# Reshaping a nanobody against WHY3

The target is the chloroplastic single-stranded DNA-binding protein WHY3 from Arabidopsis thaliana: QNAEVSSPRFYVGHSIYKGKAALTIEPRAPEFVALESGAFKLTKEGFLLLQFAPAAGVRQYDWSRKQVFSLSVTEIGNLVSLGPRESCEFFHDPFKGKGSDEGKVRKVLKVEPLPDGSGRFFNLSVQNKLLNVDESVYIPITKAEFAVLISAFNFVLPHLIGWSAFANSIKPEDSNRLNNASPKYGGDYEWSR

The starting nanobody, numbered sequentially rather than by an antibody scheme: QWQLVESGGGLVQAGGSLRLSCTASGFTERIMFMGWYRQTAGNEREWVALILIDGETFYADSVKGRFTISRDNAKNTVYLQMNSLKPEDTAVYYCTARPNSTRRGEVYDYWGQGTPVTVSS

In silico complex, binder last:
Amino acid sequence: QNAEVSSPRFYVGHSIYKGKAALTIEPRAPEFVALESGAFKLTKEGFLLLQFAPAAGVRQYDWSRKQVFSLSVTEIGNLVSLGPRESCEFFHDPFKGKGSDEGKVRKVLKVEPLPDGSGRFFNLSVQNKLLNVDESVYIPITKAEFAVLISAFNFVLPHLIGWSAFANSIKPEDSNRLNNASPKYGGDYEWSR
Amino acid sequence: QWQLVESGGGLVQAGGSLRLSCTASGFTERIMFMGWYRQTAGNEREWVALILIDGETFYADSVKGRFTISRDNAKNTVYLQMNSLKPEDTAVYYCTARPNSTRRGEVYDYWGQGTPVTVSS
């Protein structure tokens, strides 16, 4: 039987606003497919959508010129595991494997510490040959702001790999209500040793 | 083999101006950003200004509007034009440079020996 229950759609995220740019980070849910058995199988892991908008004035941002970068589960793991003096870069070709446009858009997200350890730069560079765009957006993230991001990323990771669906399926059973005449379920499970 | 050579410090009266410069040499990698920090005795180094390889600039609030950082990438030289100097700007000013690094790994920042600036009232 298909699960036909619809859930309310939520638009959640976190935003950091700076003098030259704003950064918004939003989670995107994993995707499932229904199997003939009635079970559901994860087909696509969730991700974090990063959106960078350049400033357009005092506390005003031009979201029509935003640049975006989607962080995969593995990329999030690389980011949350950074040491205080480490940097990382992620490279995306949104048209990889998609014919004639492959290689025409290149995005690089770099996260690197400031020299004094007071925070980090997040930098998204986009080279788009289809539109003749070569832009970079930089946002300095304080140590405290970065700590908030890392906490949120660590929380969301199990949800992006679909484990919230497993967690929601766990229900307590009342072992005192034994109405099965067959006595036991046996098995040779590792934890029963 | 690498060097960061600072110049332009000195004694100046409040309201005056100085121009610091710092030339990087002996680096095999592109220098992704350069900048200036300052330090008073007994305190940690304080950020002043940074300039990225593409010309983007960032300033500490205490100097915004008074200091201007600029960069000549062909000479690997960064400049700090300091106007409207105040006695609280008195410090040793350090040049810093960050050459390009690997995709994942520790970053290394290089520092000059510092050039003293004294602003008298």

Every structure and outcome here is a computed prediction, and none comes from measurement.

## CDR2 and CDR3

What do D54Y and V107Y do together? The binder's Asp54 hydrogen-bonds to target Tyr138, while Val107 pairs backbones with target Arg85 and rests against Pro113. By the score, the design is far inferior to the start. It cannot be placed reliably on the target, so contacts offer no explanation.

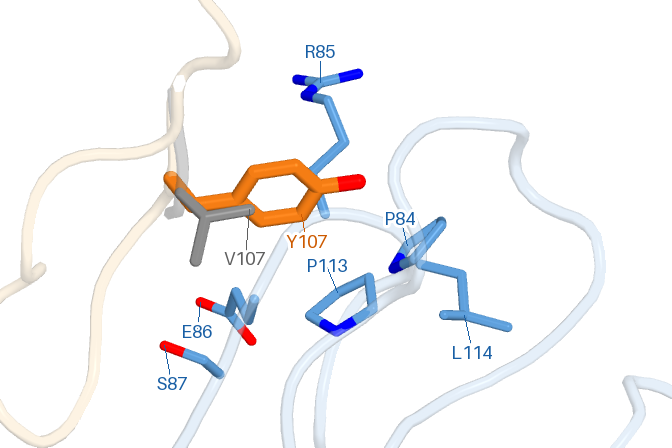
V107Y near target Arg85, Glu86 and Pro113, with the old side chain gray, the new one orange and target residues blue. In every panel, a dashed line is a polar contact in that particular model; the discussion ignores those that don't recur across predictions.

How about R103Y with R104L? Arg103 pairs backbones with target Glu89. Arg104 hydrogen-bonds to target Asn78 and Ser81, touches Leu82 and Cys88, and forms a salt bridge with Glu86. This design is probably inferior. Neither replacement holds a steady contact, and a likely cost is that leucine cannot reproduce arginine's polar network.

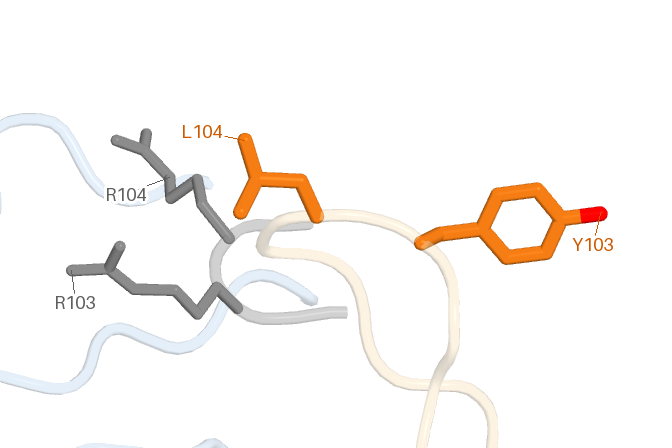
R103Y and R104L, with the old binder overlaid on the new pose.

What happens with F58Y and R103M? Phe58 lies against target Lys20, Phe121, Tyr138 and Pro140, and Arg103 against target Glu89. Again the result is probably inferior. Met103 keeps a backbone bond to Glu89, but target Tyr138 loses its packing with binder positions 56 and 58 and its hydrogen bond to Asp54. The added hydroxyl may unsettle this largely nonpolar patch, though the substitutions cannot be judged separately.

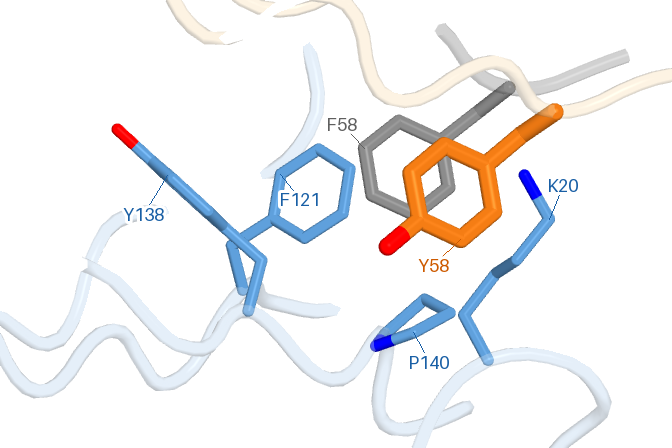
F58Y among target Lys20, Phe121, Tyr138 and Pro140.

And F58E with R104Y, which alter that same phenylalanine and the arginine bridging to target Glu86? The score rates the pair inferior. Glu58 touches target Tyr138 and Pro140 but leaves Lys20 and Phe121. Tyr104 rests on target Cys88 and Phe90 and bonds to the Glu89 backbone. Lost aromatic packing and the missing salt bridge could both contribute.

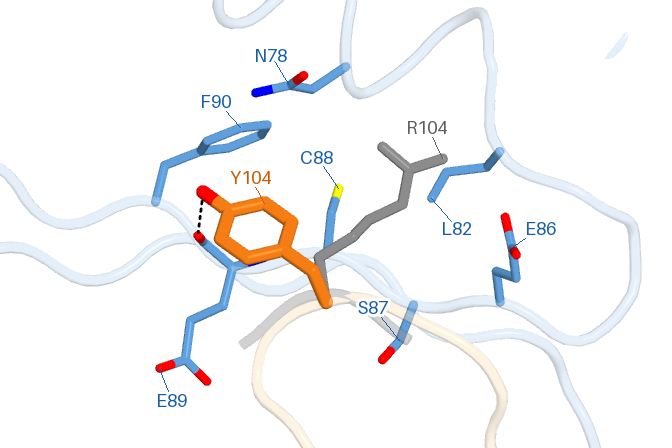
R104Y with target Asn78, Glu86, Cys88, Glu89 and Phe90.

## CDR1 and its neighboring loops

How do F33M and G105T fare? Phe33 sits on target Pro115, and Gly105 pairs backbones with target Ser87. The design is about level with the start, which remains the incumbent. Both contacts survive, and Thr105 also touches target Glu86. Methionine plausibly stands in as a nonpolar partner, while the backbone pairing evidently does not require glycine.

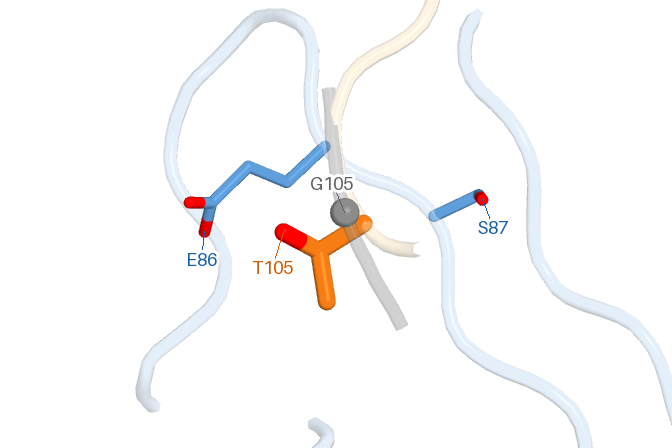
G105T beside target Glu86 and Ser87.

What does R103G do alone, removing the side chain that leans on target Glu89? The score is essentially unchanged, and the substitution is not kept. Gly103 still bonds to Glu89 through its backbone, suggesting that the arginine side chain is dispensable. Elsewhere, Ser101 gains bonds to target Ser87 and Lys110, while Asp54 leaves target Tyr138 and Glu56 loses its salt bridge to target Lys20.

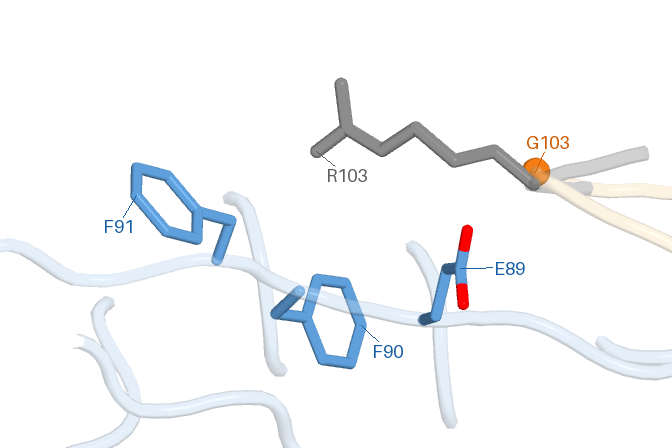
R103G near target Glu89, Phe90 and Phe91.

What follows from F33I and R98N? Phe33 covers target Pro115, while Arg98 forms a salt bridge with target Glu112 and bonds to the Pro113 backbone. This design is far inferior, and its predicted placement is too uncertain to interpret. Short, neutral asparagine cannot make that salt bridge, but isoleucine may share the blame.

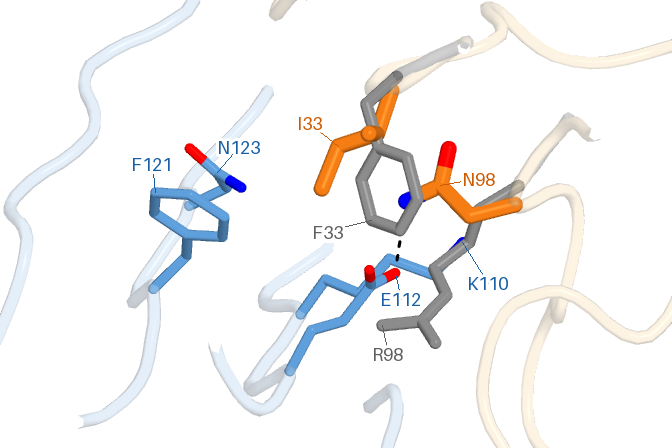
R98N and F33I near target Lys110, Glu112, Phe121 and Asn123, with the old binder overlaid on the new pose.

What if L52V accompanies R103G? Leu52 contacts target Phe121 and Tyr138, and Arg103 meets target Glu89. By the score, the pair is far superior and becomes the incumbent. Val52 keeps both aromatic partners, and Gly103 keeps a backbone bond to Glu89. Phe33 now reaches target Phe121, Asp54 bonds to target Ser136 instead of Tyr138, and Asn100 bonds to target Lys110. Since R103G alone changes little, the gain points to L52V, at least alongside glycine. The smaller valine may let neighboring residues settle more favorably.

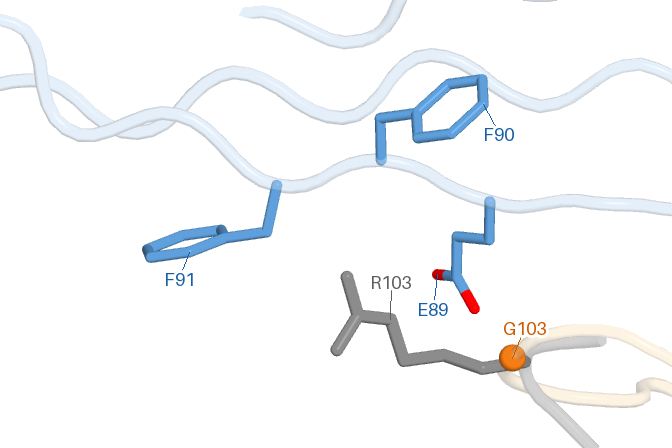
R103G in this pairing, with target Glu89, Phe90 and Phe91.

## Along the target's strands

Where do F58Y and S101D lead? Phe58 still lies on the patch around target Phe121, and the Ser101 backbone bonds to target Lys110. The design is far inferior to the incumbent. An aspartate near a lysine might look attractive, but no dependable pose emerges to explain the result. Both designs carrying Tyr58 appear to lose ground, although neither isolates it.

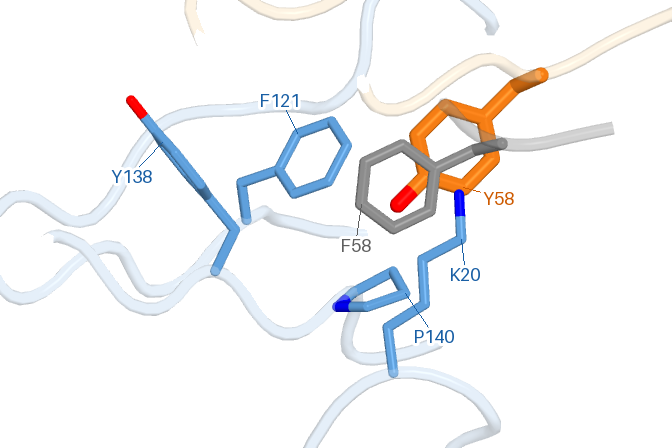
F58Y beside target Lys20, Phe121, Tyr138 and Pro140.

What comes of D54N with G105T? Asp54 bonds to target Ser136, and Gly105 pairs backbones with target Ser87. The design is slightly superior by the score, and both substitutions carry forward. Asn54 bonds to the Ser136 backbone and touches target Tyr138, Thr105 preserves the pairing, and the Thr57 backbone gains a bond to target Lys20. A neutral amide may suit this strand better than a charge, though either substitution could supply the gain.

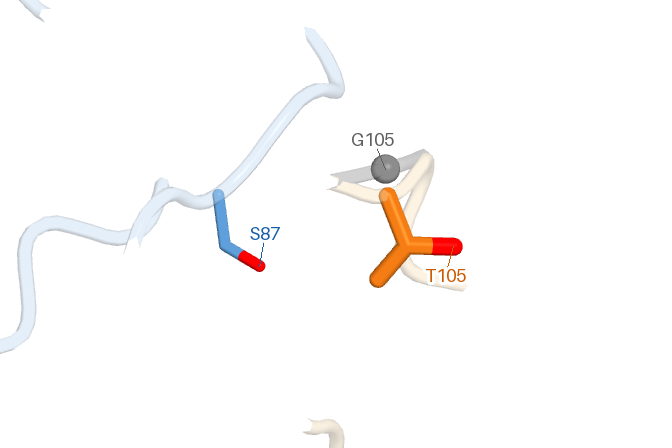
G105T next to target Ser87.

How does the incumbent respond to F33N and T105Q? Phe33 spans target Pro115 and Phe121, while Thr105 holds the pairing with target Ser87. The result is inferior. Gln105 keeps that pairing, but Asn33 trades nonpolar packing for a hydrogen bond to target Glu112. Trp111 also leaves target Pro115, and Asp109 loses a salt bridge to target Arg85. Uncovering the proline is a plausible cause.

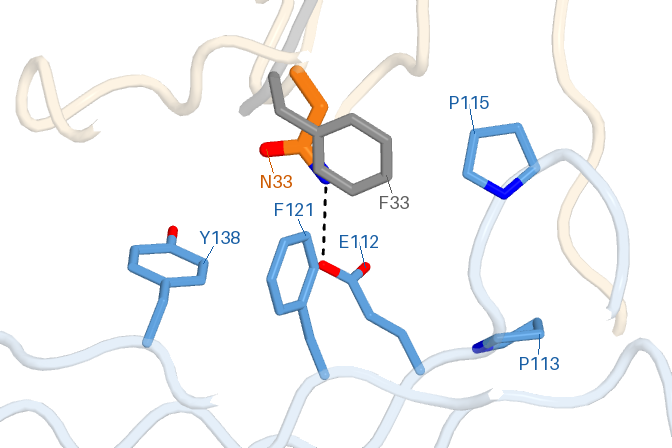
F33N among target Glu112, Pro115, Phe121 and Tyr138.

What about V52L with S101M? Val52 contacts target Phe121 and Tyr138, and Ser101 hydrogen-bonds to target Ser87 and Lys110. The score marks this design inferior. Leu52 touches the same rings, while Met101 keeps only the backbone bond to Lys110. That fits a preference for valine, although losing serine's hydroxyl may also matter.

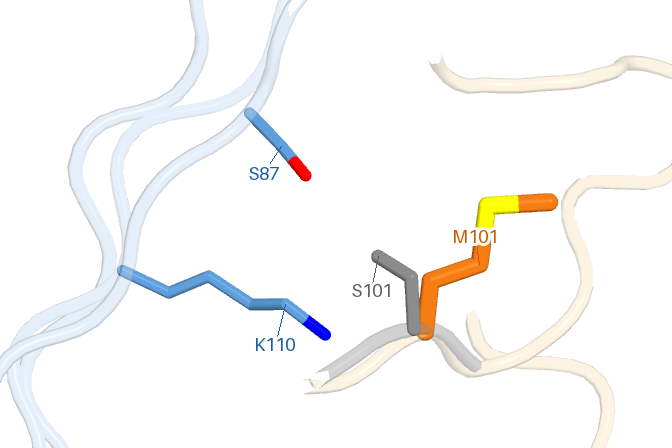
S101M with target Ser87 and Lys110.

## The polar positions of CDR3 and CDR2

What changes with G103N and E106W? The Gly103 backbone bonds to target Glu89, while Glu106 only grazes target Arg85 and Glu86. The design roughly ties with the incumbent and is not kept. Trp106 rests against Arg85, but Asn103 merely brushes the target strand from Ser87 to Glu89. The effects may cancel, or both may be small.

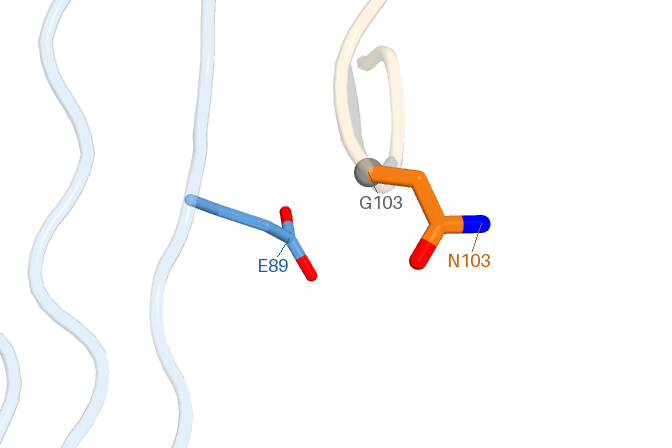
G103N beside target Glu89.

What does E56D do, shortening an acidic side chain that lies against target Lys20? It is slightly superior by the score and becomes the incumbent. Asp56 still touches Lys20, while the Thr57 backbone loses its bond to that lysine. The contacts do not explain the gain.

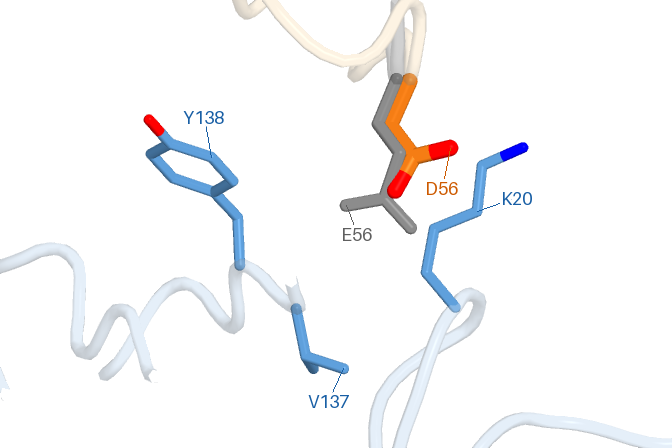
E56D near target Lys20, Val137 and Tyr138.

And N54Y with E106D? Asn54 bonds to the backbone of target Ser136 and touches Tyr138, while Glu106 hardly reaches target Arg85 and Glu86. The design is inferior, so the incumbent stands. Tyr54 contacts Ser136 and Tyr138 without the hydrogen bond, Asp106 sits close to the negative Glu86, and binder Asp56 leaves target Lys20. The lost bond and charge repulsion are both possible causes.

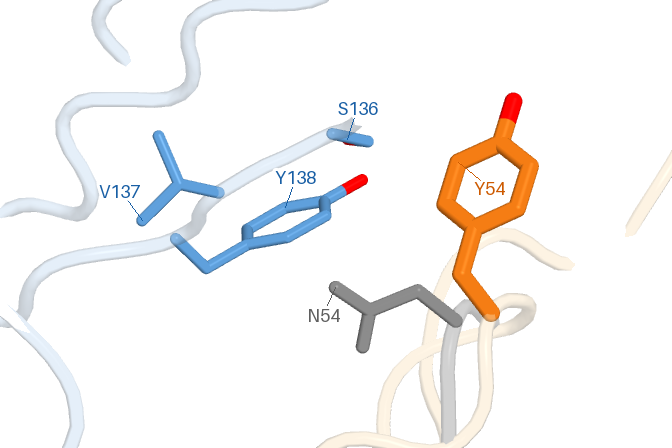
N54Y against target Ser136, Val137 and Tyr138.

## The whole interface

The best design carries L52V, D54N, E56D, R103G and G105T. It is far superior to the start by the score, with a confidently predicted interface.

Its sequence: QWQLVESGGGLVQAGGSLRLSCTASGFTERIMFMGWYRQTAGNEREWVALIVINGDTFYADSVKGRFTISRDNAKNTVYLQMNSLKPEDTAVYYCTARPNSTGRTEVYDYWGQGTPVTVSS

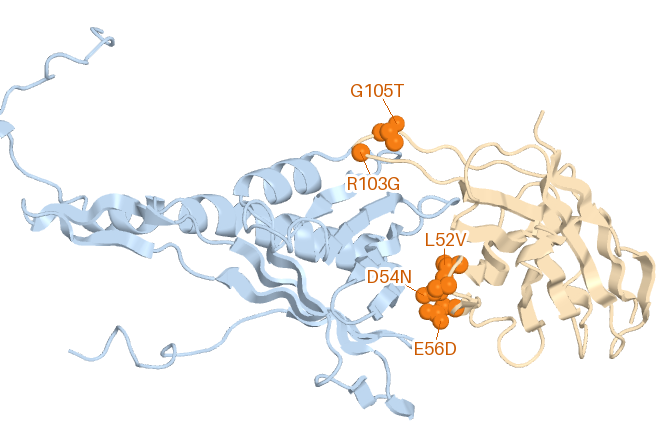
The final complex, with the target pale blue, the binder pale orange and the substituted side chains as orange spheres.

The predictions favor nonpolar cover for target Pro115, Phe121, Tyr138 and Pro140. The binder supplies it through Phe33, Tyr37, Leu50, Val52, Phe58 and Trp111. Valine over leucine at 52 is the best-supported preference, and methionine appears tolerable at 33. Beside this patch, small polar side chains are modestly favored: aspartate at 56 and possibly asparagine at 54.

In CDR3, the favored designs keep Arg98 against target Glu112 and Arg104 against target Asn78, Ser81 and Glu86, with Asp109 bridging to target Arg85. Asn100 and Ser101 offer hydrogen bonds to target Lys110. Binder positions 103, 105 and 107 bond through their backbones to target Glu89, Ser87 and Arg85, and glycine, threonine and valine respectively serve well there.

The predictions disfavor designs that replace either anchoring arginine, put polar groups at 33 or 58, place tyrosine at 54, or remove the serine at 101. Each of these warnings comes from paired substitutions, so none establishes the cost of a single change.